# A helical minibinder against a Chloroflexota archease

The target was an archease domain-containing protein from Chloroflexota. Its site combined an acidic helix, flanked by methionines, with a neighbouring strand and a loop bearing a phenylalanine.

Target sequence: MKNSAPKVFEEVEHTADAALRVYGQNWGDLLANAALGMFSVVADWEDVQPLTERKVSLQAMDGETLLVDWLSELLYLHEMEDVVYISFEILSASPNGLRAIVKGTEKWSPRTAIKAVTFNDLRIEKTPEGYAATIVFDT

The binder had 68 residues and faced this site with two helices.

Starting sequence: ERERRRASYRRTQRRFRKFVRGVMEANRGNRRIIERLRAADSRFYSLVWDEKMSYDAAFEALKRQIAA

Structure prediction before any mutation:
Amino acid sequence: MKNSAPKVFEEVEHTADAALRVYGQNWGDLLANAALGMFSVVADWEDVQPLTERKVSLQAMDGETLLVDWLSELLYLHEMEDVVYISFEILSASPNGLRAIVKGTEKWSPRTAIKAVTFNDLRIEKTPEGYAATIVFDT
Amino acid sequence: ERERRRASYRRTQRRFRKFVRGVMEANRGNRRIIERLRAADSRFYSLVWDEKMSYDAAFEALKRQIAA
Repeated sequence: MKNSAPKVFEEVEHTADAALRVYGQNWGDLLANAALGMFSVVADWEDVQPLTERKVSLQAMDGETLLVDWLSELLYLHEMEDVVYISFEILSASPNGLRAIVKGTEKWSPRTAIKAVTFNDLRIEKTPEGYAATIVFDT
Repeated sequence: ERERRRASYRRTQRRFRKFVRGVMEANRGNRRIIERLRAADSRFYSLVWDEKMSYDAAFEALKRQIAA
């Protein structure tokens, strides 16, 4: 019996379909908004007060690296502690480093799993309104 | 099992990320090398999830690529 169907499906590794455009009036706002945007992709959470607090301190050689490392560290904490972070208090921020207090909840449900924050086409742009970047996640 | 695999992946990814950042610092100012390192950083996930390499194999393969 001949195969009656051509190849109709290929499991394609198009896993980098989630992308966010983020904005900030300054570096701190850019980083905070990126983090909130990322967790909005990852999860839905209940109307609850933040319960878990973490301090995050990072250094990086440039702003794009800082952005990737910031989001990657938050994903690490999320998966180790089963917490979705929803509040981001930036204590200091520049293209080369940040200090922040992040607060999150254990009361959340999953949406989209992010496998990696990528450098793909990442460029932080200075705009009249501050900063903008497009972040591509591999999901 | 999936969550156990994801936790182990994330720990290995964090270790790889820290390794790459160390090499990037050692090569500050060399834009071509920095771009190669960023490409390698982004490729770690693909080797593990898309090409089904073990975490250690993916780490070592990219480490060799970076050293070349």

All structures and binding outcomes here were predicted by computation, and none was measured. Each mutant was made from the best design so far, called the template, and compared with it.

## Along the target's strand and acidic helix

Changing tryptophan 49 to lysine was predicted to be very harmful. The tryptophan, on binder helix 2, had rested against target Lys115, and without it the binder could not be placed reliably. Replacing a broad ring with a positive charge beside another lysine probably traded packing for repulsion.

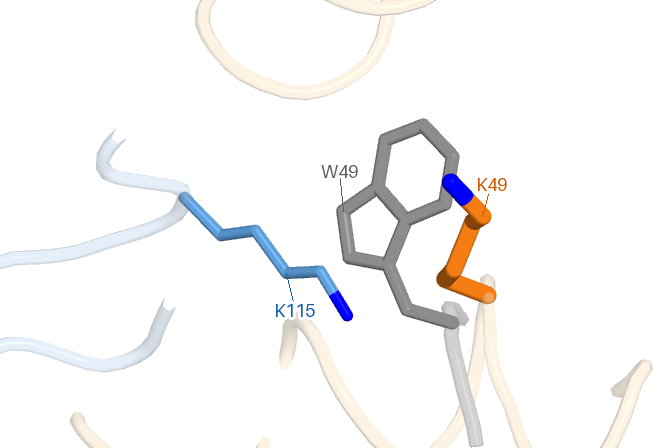
Tryptophan 49 to lysine beside target Lys115, with the old side chain gray, the new one orange and the target blue. In every panel, a dashed line is a polar contact in that particular model; the description keeps to bonds found in a majority of the models.

Arginine 17 to isoleucine also came out far behind in the prediction. From helix 1, the arginine had touched target Ser72 and formed a salt bridge with Glu73. The mutant had no dependable binding mode, plausibly because a short hydrocarbon could not pair with the acid.

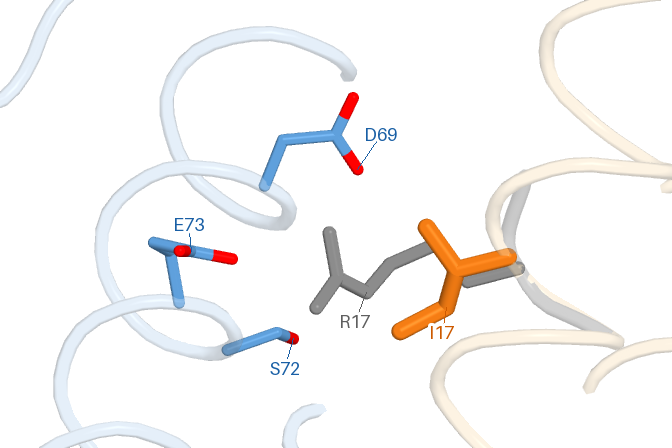
Arginine 17 to isoleucine, overlaid on the template's pose, with target Asp69, Ser72 and Glu73.

With tyrosine 45 to asparagine, predicted binding improved, and this mutant became the template. The tyrosine on helix 2 had packed against target Lys115, Ala116 and Asp138, hydrogen bonding to the last. The asparagine only grazed them, and binder Asp41 lost its contact with target Phe119, so the contacts did not explain the gain.

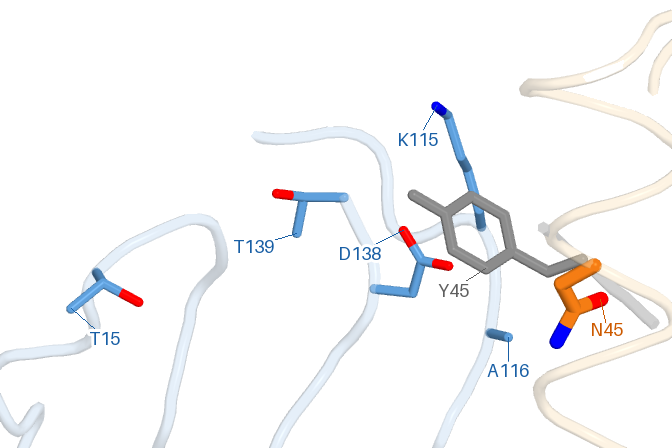
Tyrosine 45 to asparagine near target Lys115, Ala116 and Asp138.

Combining arginine 14 to asparagine, arginine 17 to glutamate and arginine 21 to isoleucine greatly reduced predicted binding. These arginines had lined one face of helix 1, with Arg14 paired to target Glu73, Arg17 to Asp69 and Glu73, and Arg21 to Asp69. No convincing complex emerged. The face had presumably lost its charge match with the acidic helix, though the blame could not be divided.

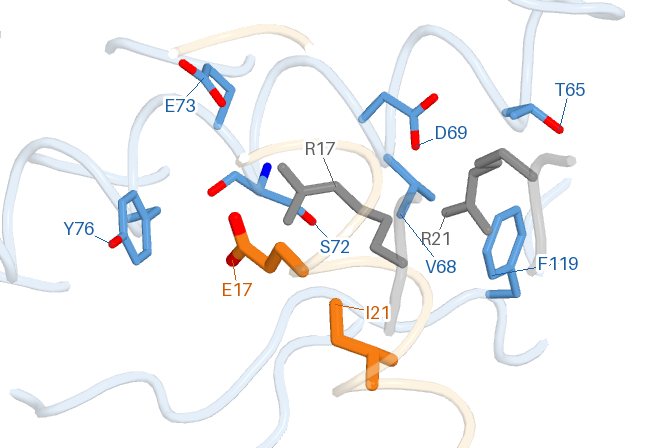
Arginine 17 to glutamate and arginine 21 to isoleucine, facing target Asp69, Glu73 and Phe119.

Arginine 14 to histidine was inferior by the score. Packing against target Tyr76 survived, and binder Arg10 gained contact with target Met80, but the salt bridge to target Glu73 became a hydrogen bond. A mostly neutral imidazole was probably a poorer partner for that carboxylate.

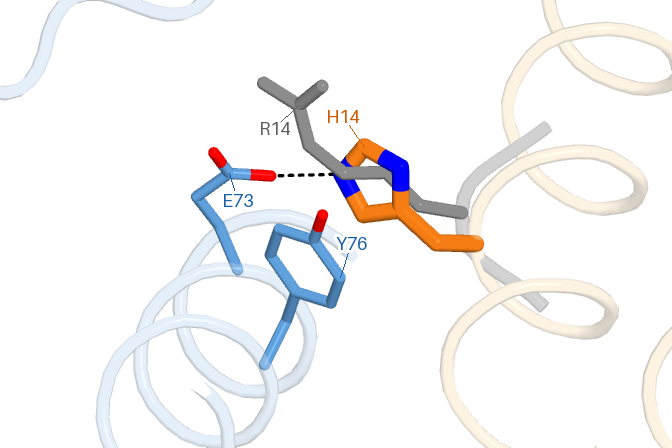
Arginine 14 to histidine beside target Glu73 and Tyr76.

## The rim of the interface

The mutant with aspartate 50 to lysine was predicted to bind worse. The aspartate on helix 2 had made no lasting contact, whereas the lysine brushed target Asp138, and binder Asp41 regained target Phe119. Nothing in those contacts accounted for the decline.

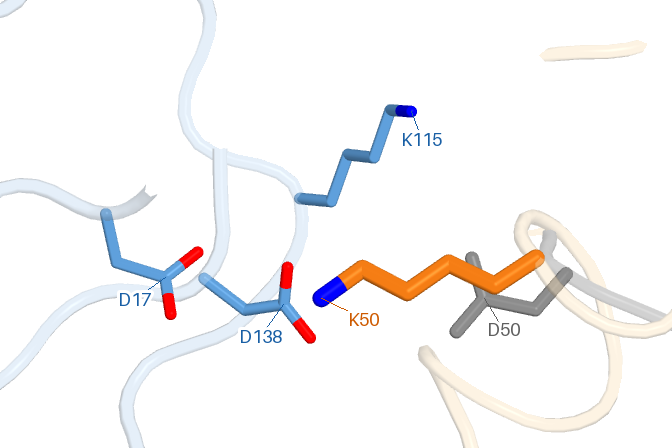
Aspartate 50 to lysine with target Asp17, Lys115 and Asp138.

Alanine 7 to lysine was predicted to be helpful and was carried forward. Near the start of helix 1, the alanine had touched only target Met80, while the lysine reached Glu79 as well. Its length and positive charge probably suited this acidic rim, although no salt bridge appeared.

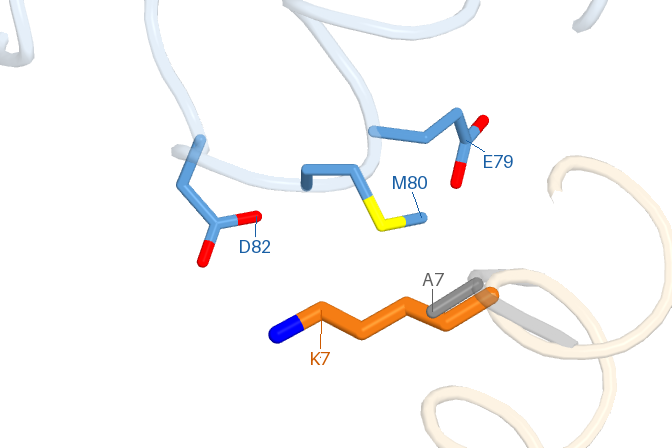
Alanine 7 to lysine near target Glu79, Met80 and Asp82.

## Around the target's loops

Together, arginine 10 to methionine, glutamate 25 to histidine and arginine 38 to glycine were far inferior by the score. Binder Arg10 had paired with target Glu79 and hydrogen bonded to the backbone of Ile114 and Lys115. Binder Arg38 had paired with target Asp62 and leaned on Phe119, while Glu25 had merely skimmed target Met61. The binder's placement became uncertain, with the lost arginines the likeliest cause.

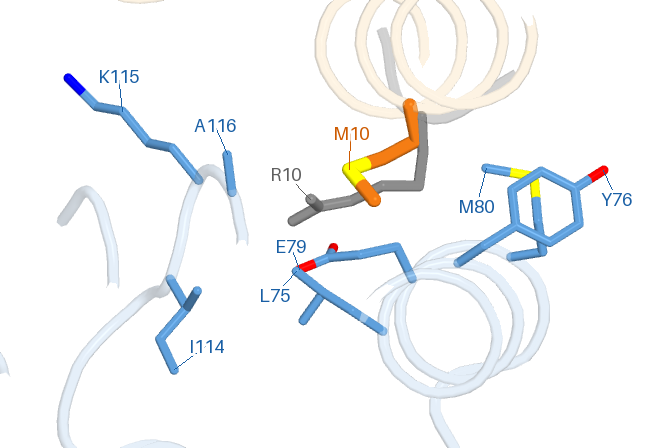
Arginine 10 to methionine among target Glu79, Ile114 and Lys115.

Serine 42 to aspartate sharply reduced predicted binding. The serine on helix 2 had lightly touched target Thr118. In the mutant the binder shifted, and the aspartate found no stable partner. The loss of so faint a contact hardly explained so large an effect.

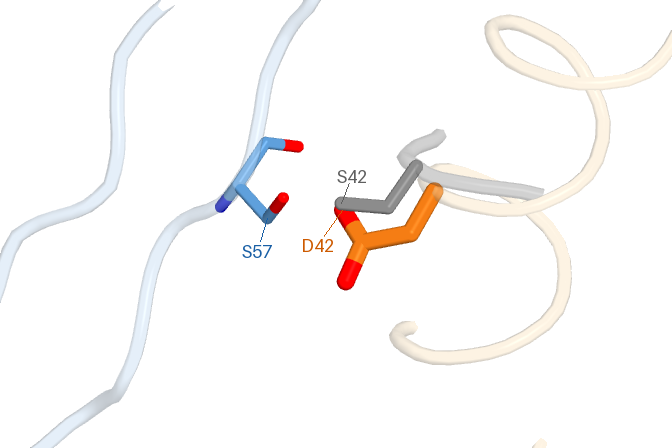
Serine 42 to aspartate, with the template overlaid on the mutant's pose and target Ser57 drawn.

A mutant carrying arginine 11 to isoleucine, arginine 21 to methionine and arginine 28 to tyrosine came out behind in the prediction. Binder Ile11 and Tyr28 still met target Met80 and Met61, respectively. Binder Met21 packed against target Ala60, Thr65 and Asp69 but could not keep the salt bridge to Asp69. That loss may have outweighed gains elsewhere, including a bridge from binder Lys18 to the same acid.

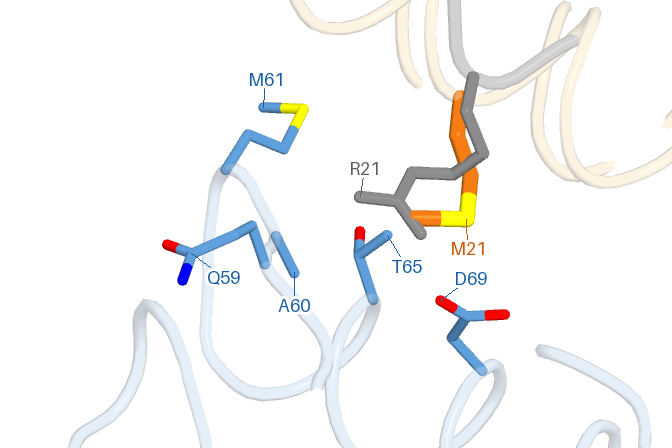
Arginine 21 to methionine beside target Ala60, Thr65 and Asp69.

Arginine 28 to leucine, in the loop between the binder's helices, was predicted to be harmful. Either side chain lay against target Met61, so the contacts left the difference unexplained.

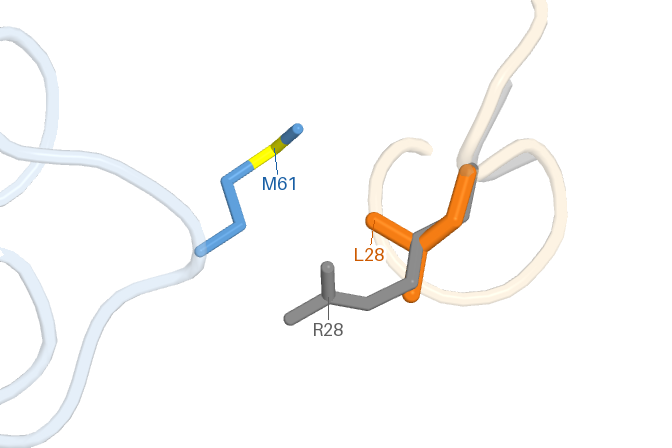
Arginine 28 to leucine against target Met61.

With arginine 38 to leucine, the binder was predicted to bind far worse. The arginine on helix 2 had offered a charge to target Asp62 and a packing surface to Phe119. Leucine could offer only the latter, which may be why no reliable arrangement was found.

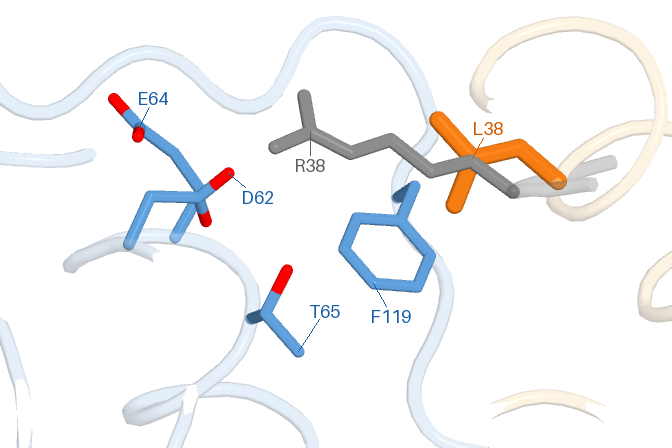
Arginine 38 to leucine, overlaid on the template's pose, with target Asp62 and Phe119.

Arginine 32 to glutamate, arginine 38 to lysine and serine 42 to aspartate together came out ahead in the prediction, and all entered the template. Binder position 32 had no steady partner before or after, and Lys38 preserved the salt bridge to target Asp62 and the contact with Phe119. Binder Asp42 now lay against target Thr118 and Phe119 and hydrogen bonded to the Phe119 backbone. That bond may have helped, but the same aspartate had fared very badly alone, so its effect apparently depended on the accompanying substitutions.

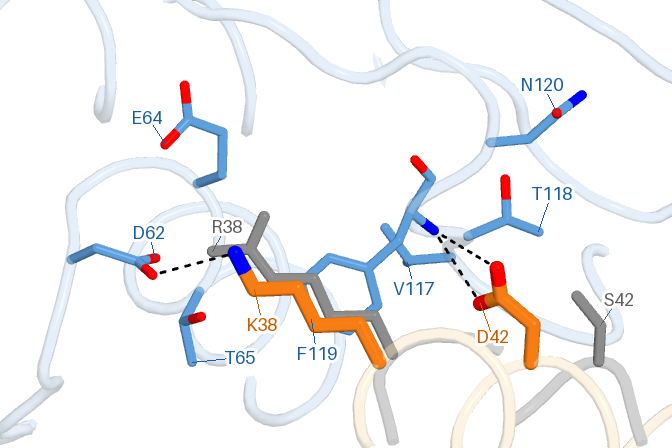
Arginine 38 to lysine and serine 42 to aspartate near target Asp62, Thr118 and Phe119.

## Across the faces of both binder helices

Predicted binding was reduced by arginine 14 to phenylalanine. The ring kept the contact with target Tyr76 but gave up the salt bridge to Glu73. As with histidine, packing seemed insufficient here without the charge.

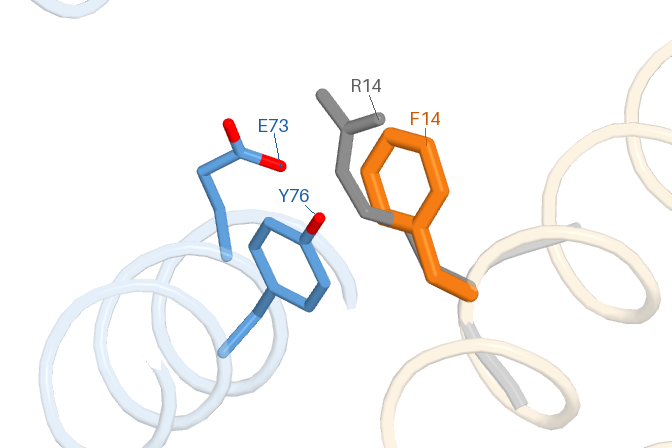
Arginine 14 to phenylalanine beside target Glu73 and Tyr76.

The combination of arginine 21 to tryptophan, aspartate 42 to glutamine and asparagine 45 to arginine was predicted to be severely harmful. Binder Trp21 added contact with target Val68 but lost the salt bridge to Asp69. Binder Gln42 left target Thr118 and Phe119 for a hydrogen bond to Asn120. Binder Asn45 had by now been packing against target Ala116 and hydrogen bonding to Asp138, and arginine turned that bond into a salt bridge. The losses at 21 and 42 were plausible causes, but no substitution was isolated.

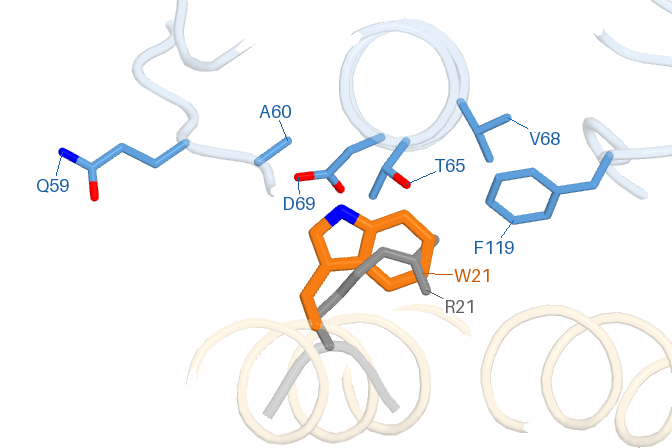
Arginine 21 to tryptophan among target Thr65, Val68, Asp69 and Phe119.

Glutamate 25 to alanine left predicted binding essentially unchanged, and the template was retained. Only a glancing contact between helix 1 and target Met61 disappeared, suggesting that this side chain contributed little.

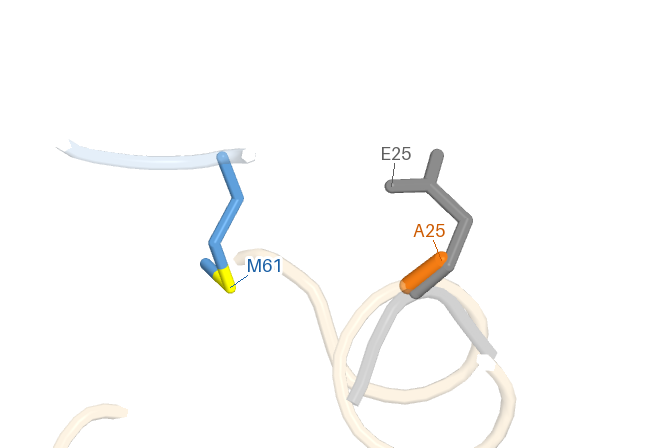
Glutamate 25 to alanine near target Met61.

Lysine 38 to tyrosine fell far behind in the prediction. The lysine had paired with target Asp62 and rested on Phe119, and the mutant could not be positioned with confidence. Like leucine, tyrosine supplied bulk without the positive charge that this position appeared to need.

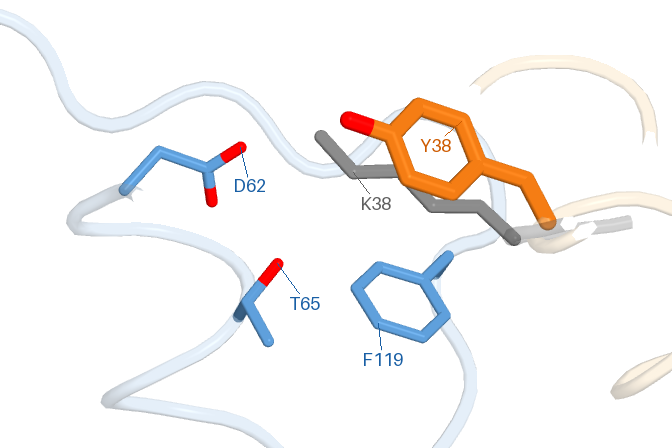
Lysine 38 to tyrosine, overlaid on the template's pose, with target Asp62, Thr65 and Phe119.

The mutant with arginine 10 to alanine, arginine 14 to histidine and glutamate 25 to alanine was inferior by the score. Binder Ala10 still touched target Glu79 but lost the salt bridge, the packing against Leu75 and Met80, and the backbone bonds to Ile114 and Lys115. Binder Tyr9 also let go of the target's Lys115 backbone. Binder His14 again made a hydrogen bond to target Glu73 in place of a salt bridge, and Ala25 had no steady contact. Since histidine had been unfavorable alone, the cost of losing Arg10 remained uncertain.

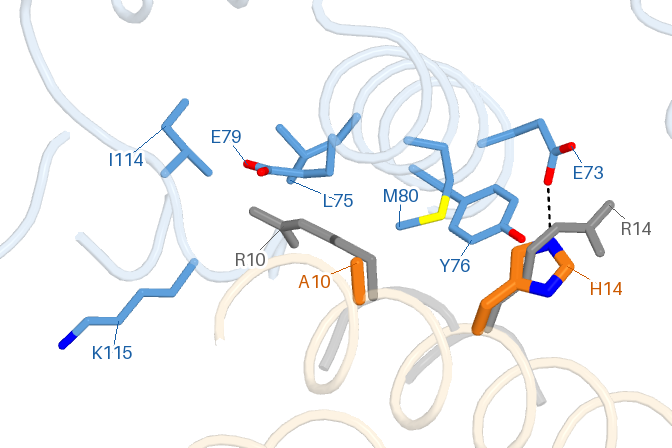
Arginine 10 to alanine and arginine 14 to histidine with target Glu73, Tyr76, Glu79 and Lys115.

Tryptophan 49 to leucine was predicted to bind much worse. With the indole gone from target Lys115, no trustworthy complex formed. Because neutral leucine fared badly as lysine had, repulsion could not be the whole story, and the broad aromatic surface itself probably mattered.

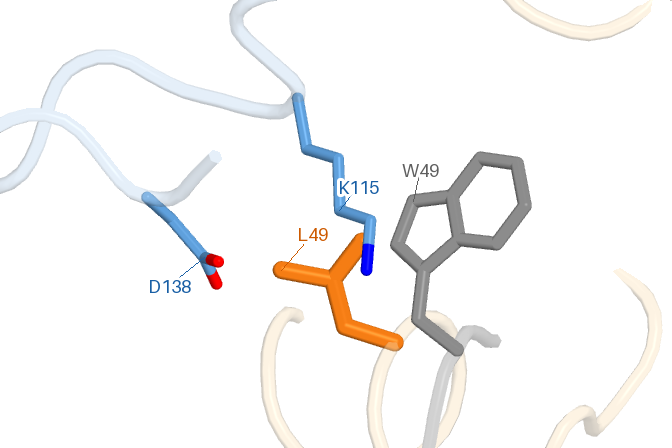
Tryptophan 49 to leucine, overlaid on the template's pose, with target Lys115 and Asp138.

## The whole interface

The best design carried alanine 7 to lysine, arginine 32 to glutamate, arginine 38 to lysine, serine 42 to aspartate and tyrosine 45 to asparagine. It came out far ahead of the start in the prediction, with a confidently modelled interface.

Final sequence: ERERRRKSYRRTQRRFRKFVRGVMEANRGNREIIERLKAADDRFNSLVWDEKMSYDAAFEALKRQIAA

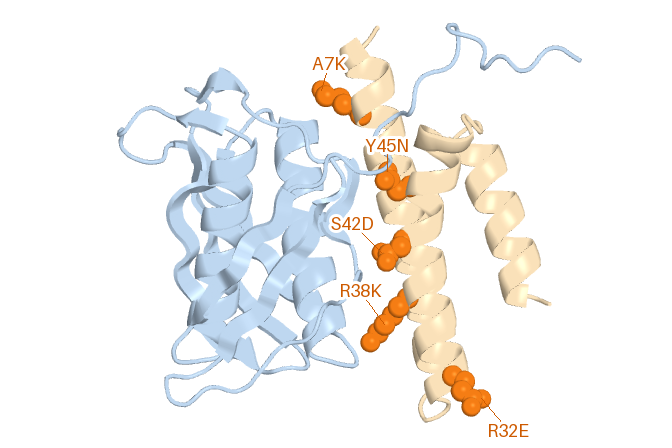
The final complex, with the target pale blue, the binder pale orange and side chains that differ from the start as orange spheres.

Above all, the predictions favored long, positive side chains along binder helix 1, facing the target's acidic helix. The clearest cases were Arg14 against target Glu73 and Arg17 against Asp69 and Glu73. Binder Arg10 and Arg21 paired with target Glu79 and Asp69, respectively, though they were only ever replaced in combinations. At the edges, lysine was preferred to alanine at binder position 7, and arginine to leucine at 28.

On helix 2, they favored lysine or arginine at 38 for target Asp62, tryptophan at 49 against target Lys115, and asparagine over tyrosine at 45. Aspartate at 42 reached the target's Phe119 backbone, but was favored only alongside binder Glu32 and Lys38. The changes to avoid, by these predictions, were replacing the tryptophan with a nonaromatic side chain and exchanging a salt bridge for hydrophobic or aromatic bulk, even where the packing survived.